Q: The target is a 2'-5' RNA ligase from Katanobacteria.

Target sequence: MSSLLSISVNIVIPGEILSQIFAVQTKLSTGFSEKRNYDPAGHLSALNKFMEDEEFGVFTKIITDYFRSVKPFEVTFDHFGKTDGNRYIFLYLEKDSAEKIMKIHDDLIILTKNIGNETWDAKPSTFAFLPHISMIKLDSSVIDQVLNTLKNAESKWSFVATALEVSKEVKVRGEHVGFNRDTVIYLT

Starting binder: MGGDPVTEAITQIFYKFRETRDLDAARELYKEYLEEMKDLSEETRERFRAQFEKLMKWLKKKL

A: Every structure and binding effect here is computed rather than measured.

Q: True or false: Trp58→Met with Lys62→Arg would cost the binder some binding.

A: True, a large loss is predicted. In helix 3, Trp58 lies against target Phe50, Met51, Gly116 and Asn117, while Lys62 forms a salt bridge with target Glu52. The variant cannot be placed reliably, so its contacts are unknown.

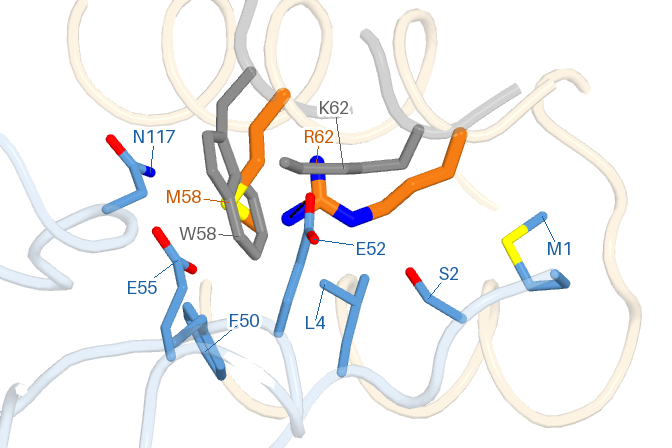
Trp58→Met and Lys62→Arg near target Phe50 and Glu52, with old side chains gray, new ones orange and target residues blue. Each close-up shows one of several predicted models, with close polar atoms joined by dashes; the discussion ignores those that don't recur across predictions.

Q: True or false: with Thr7→His, Tyr15→Asp and Arg18→His, the binder no longer binds as well as the baseline.

A: True, it is predicted to bind less well. Along helix 1, His7 gains a hydrogen bond to target Trp120, and Asp15 trades a hydrogen bond with target His176 for a salt bridge with Lys171. His18 loses the bridge to target Glu169. The losses apparently outweigh the gains.

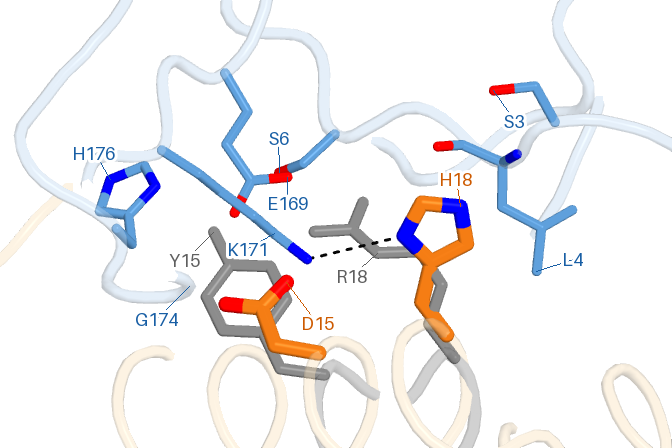
Arg18→His and Tyr15→Asp near target Glu169, Lys171 and His176.

Q: Is the variant with Glu8→Asp, Phe14→Leu and Leu59→Ile predicted to strengthen or weaken binding?

A: Predicted to weaken it greatly, with no dependable placement. In helix 1, Glu8 reaches target Tyr88 and Lys137, and Phe14 nestles against target Leu4, Leu5 and Phe50. Smaller side chains may fall short of those partners. Leu59, in helix 3, only grazes the target.

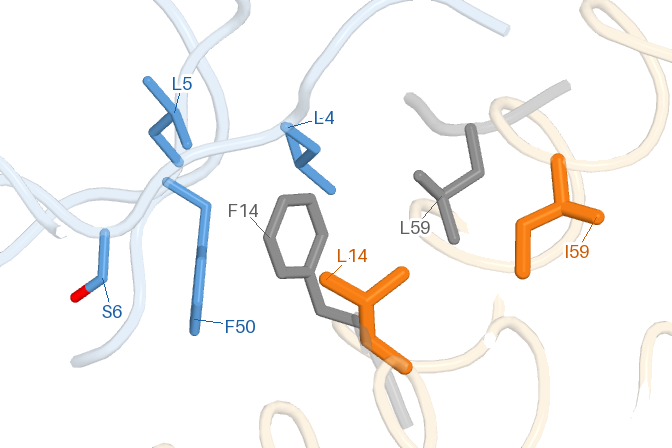
Phe14→Leu and Leu59→Ile near target Leu4, Leu5 and Phe50.

Q: What happens to binding with Met1→Arg and Lys54→Gln?

A: It likely goes up, and this becomes the baseline. The binder's first residue moves from target Phe179 to His43. In helix 3, Lys54 hardly meets the target, whereas Gln54 rests against target Thr119 and Trp120, where a shorter, neutral side chain may fit better. Neither change can be credited alone.

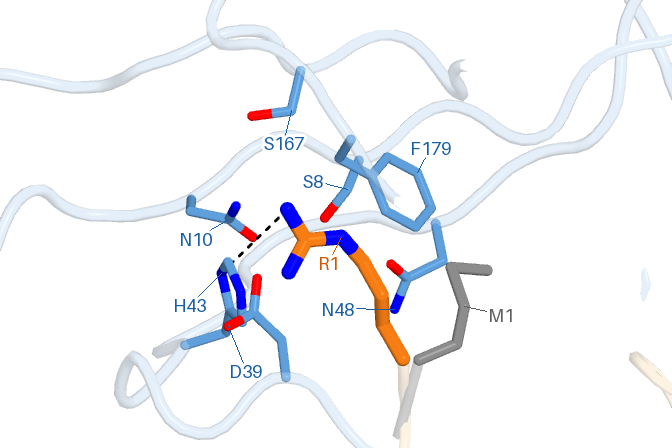
Met1→Arg near target His43 and Phe179.

Q: Should I expect Arg1→Tyr, Gly3→Ser and Trp58→Phe to boost binding?

A: No, expect a steep decline. In the opening loop, Tyr1 shifts to target Phe179 and Ser3 gains a backbone hydrogen bond to target Tyr38. Phe58 loses target Met51 and, lacking tryptophan's ring NH, the baseline's hydrogen bond to the target's Gly116 backbone, a plausible cost.

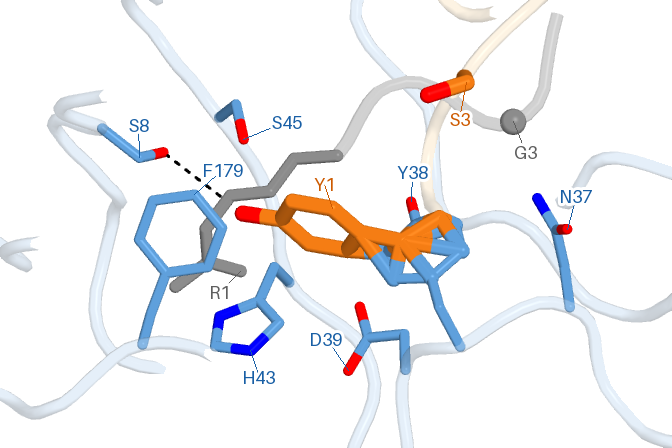
Arg1→Tyr and Gly3→Ser near target Tyr38, His43 and Phe179.

Q: Is Gly3→Ser with Glu8→Gln and Arg18→Ala an upgrade?

A: Yes, a predicted upgrade, and the new baseline. Ser3 makes no lasting contact. Gln8 keeps a hydrogen bond to target Tyr88 and replaces the Lys137 salt bridge with a hydrogen bond. Ala18 gives up arginine's hold on target Leu4 and Glu169, but also removes a positive charge beside target Lys171. That relief may help, as may the new contacts of binder Thr7, Phe14 and Glu19 with target Trp120, Ser6 and Glu175, respectively.

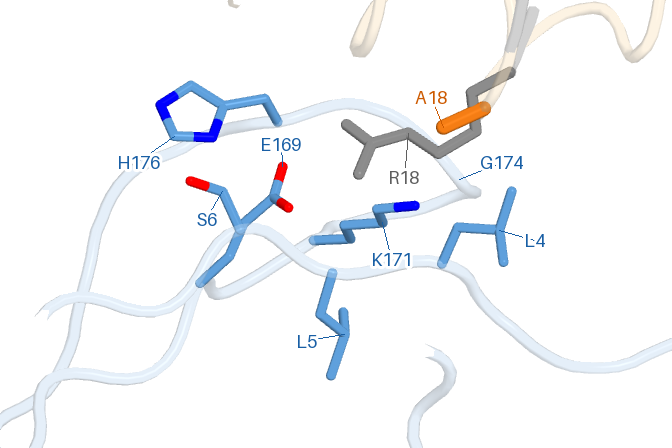
Arg18→Ala near target Leu4, Glu169 and Lys171.

Q: True or false: Tyr15→Asn, Leu40→Phe and Arg47→His would cost some binding.

A: True, a loss is predicted. Asn15 hydrogen-bonds to target Glu169 but leaves His176. In the loop before helix 3, Phe40 meets target Asp84 and Gly85 as leucine does. Within that helix, His47 keeps target Phe127 but loses Lys123 and Pro124, perhaps for lack of reach.

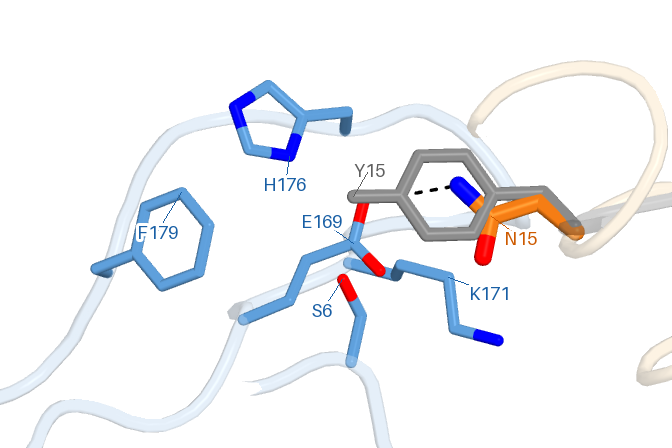
Tyr15→Asn near target Glu169, Lys171 and His176.

Q: True or false: with Ala18→Glu and Glu43→Gln, the binder no longer matches the baseline.

A: True, it is predicted to bind far less well. Glu18 gains a salt bridge with target Lys171 but sits near the like-charged Glu169. With both charges nearby, either sign at position 18 may meet repulsion. In helix 3, Gln43 also loses a hydrogen bond to target Thr126.

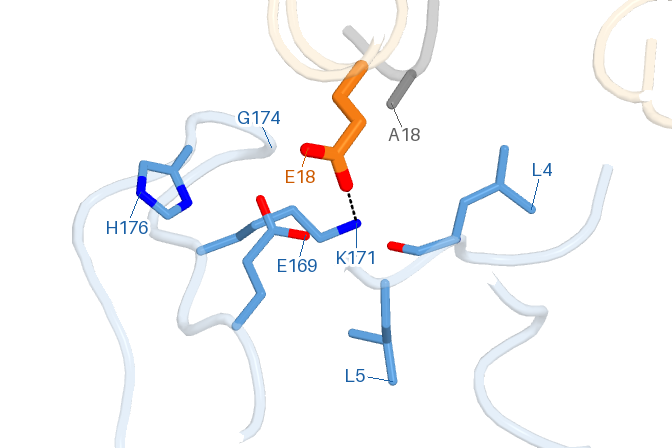
Ala18→Glu near target Glu169 and Lys171.

Q: Are Arg1→Tyr, Arg21→Gln and Arg47→Leu together predicted to strengthen or weaken binding?

A: Predicted to weaken it sharply, leaving the binder's position uncertain. Arg1 has no stable partner in this baseline. Arg21, in the loop after helix 1, touches target Met1 and Leu4 and hydrogen-bonds to the Ser2 backbone. Shortening both it and Arg47 may release those supports.

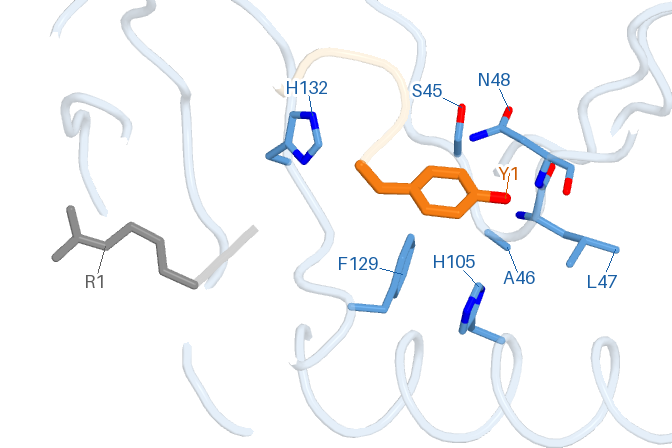
Arg1→Tyr, overlaid on the baseline pose, near target Asn48, Phe129 and His132.

Q: What happens to binding with Ala18→Pro, Glu36→Leu and Trp58→Asp?

A: It likely plummets, and no trustworthy arrangement emerges. Ala18 and helix 2's Glu36 make only glancing contacts, but proline could distort helix 1. Aspartate would also put a small, charged group where tryptophan covers the target's hydrophobic Phe50 and Met51.

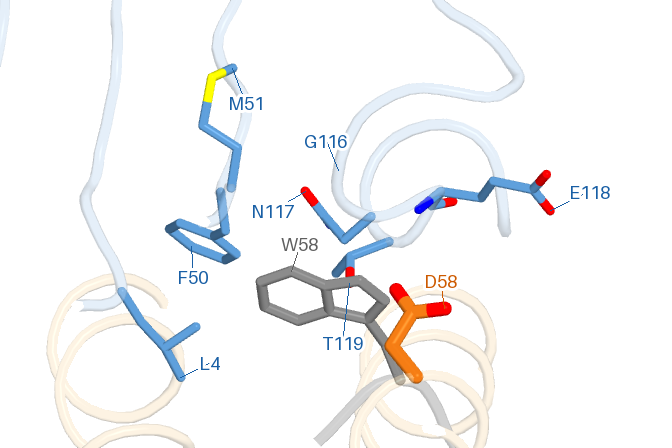
Trp58→Asp, overlaid on the baseline pose, near target Phe50, Met51 and Gly116.

Q: Should I expect Arg1→Tyr, Gly2→Val and Glu46→Lys to boost binding?

A: No, expect a decline. In the previously unengaged opening loop, Tyr1 finds target Tyr92 and Val2 brushes it. In helix 3, Lys46 loses glutamate's contact with target Pro124, and binder Glu43 and Arg47 lose contacts too, suggesting that this stretch loosens.

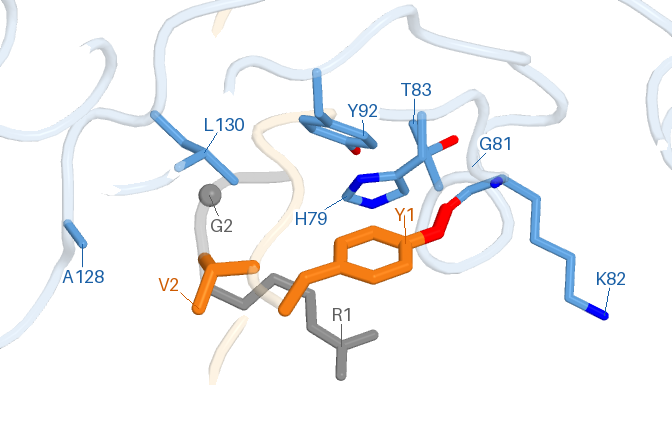
Arg1→Tyr and Gly2→Val near target Tyr92, Ala128 and Leu130, with the baseline binder overlaid on the new pose.

Q: Is Phe14→Tyr with Phe17→Leu and Glu43→Asp an upgrade?

A: No, a major predicted downgrade, without a reliable fit. Both helix 1 rings lean on target Leu4. Tyr14 would bring a hydroxyl into a largely hydrophobic patch, Leu17 offers less surface, and Asp43 may not reach target Thr126. Any of these could contribute.

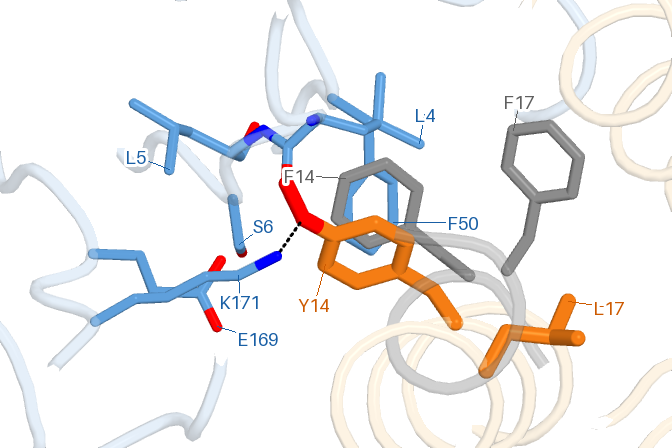
Phe14→Tyr and Phe17→Leu near target Leu4, Leu5 and Phe50.

Q: True or false: Ala50→Asn with Lys62→Arg would cost some binding.

A: True, a heavy loss is predicted. Arg62 keeps the salt bridge with target Glu52 but leaves Leu4. Asn50 loses alanine's contact with target Ala122, and its helix 3 neighbors lose hydrogen bonds to target Thr126 and Ala122. The larger, polar side chain may not fit there.

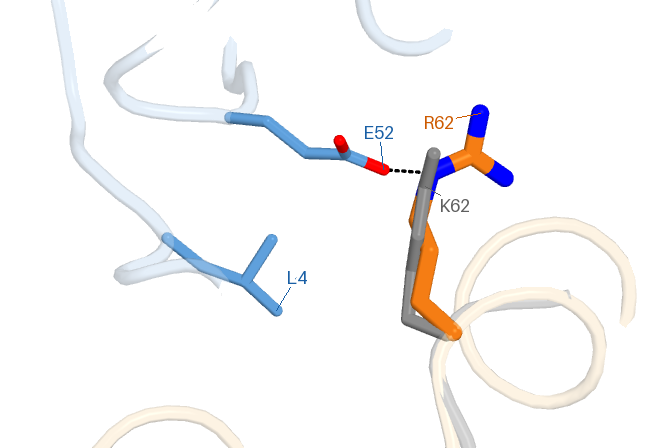
Lys62→Arg near target Leu4 and Glu52.

Q: True or false: with Gln8→Ser, Glu19→Asp and Arg47→Asn, the binder no longer binds as well as the baseline.

A: True, weaker binding is predicted. Ser8 loses the hydrogen bonds to target Tyr88 and Lys137, helix 1's Asp19 leaves target Glu175, and Asn47 retains only target Phe127. Each change shortens a side chain, so lost reach is a plausible explanation.

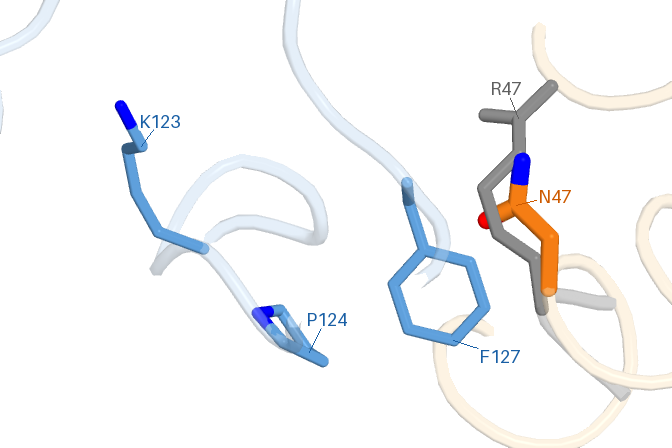
Arg47→Asn near target Lys123, Pro124 and Phe127.

Q: Is Arg21→Tyr with Leu40→Met predicted to strengthen or weaken binding?

A: Predicted to weaken it severely, with no credible placement. A stiff ring may not reproduce arginine's hydrogen bond to the target's Ser2 backbone, and methionine may sit differently against target Asp84 and Gly85. There are no new contacts to confirm either idea.

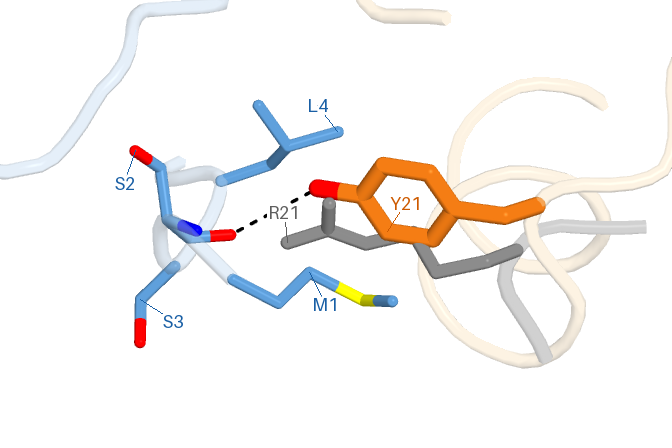
Arg21→Tyr near target Met1, Ser2 and Leu4.

Q: Which design is best overall?

A: The one carrying Met1→Arg, Gly3→Ser, Glu8→Gln, Arg18→Ala and Lys54→Gln. It is predicted to bind far better than the start, with a confidently modeled interface.

Final binder: RGSDPVTQAITQIFYKFAETRDLDAARELYKEYLEEMKDLSEETRERFRAQFEQLMKWLKKKL

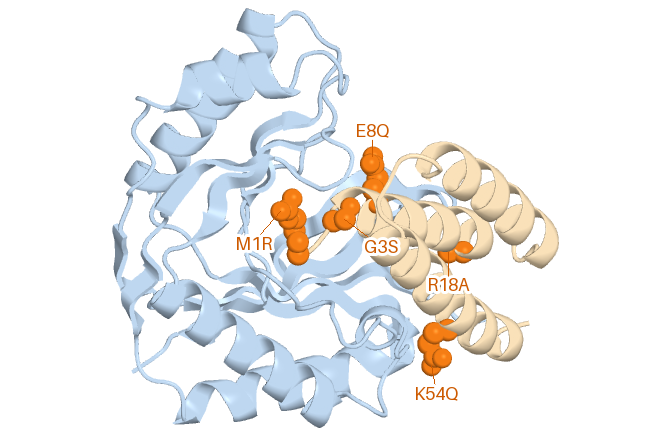
The final complex, with the target pale blue, the binder pale orange and side chains that differ from the start as orange spheres.

Q: What does this target want from a binder?

A: The predictions favor hydrophobic cover for the target's Leu4 and Phe50 patch, supplied by binder Ile10, Phe14, Phe17, Leu55 and Trp58. Around it, they favor polar side chains with reach: Gln8 to target Tyr88 and Lys137, Tyr15 to His176, Arg21 to Ser2, Glu43 to Thr126, Arg47 to Pro124 and Phe127, Gln54 to Thr119, and Lys62 to Glu52. Binder Ser41 and Thr44 add hydrogen bonds to target Asp84, while small alanines suit positions 18 and 50.

The predictions disfavor replacing the central rings, shortening the long polar side chains, or putting a charge or proline at position 18. Because every step combines changes, these preferences for individual positions remain inferences.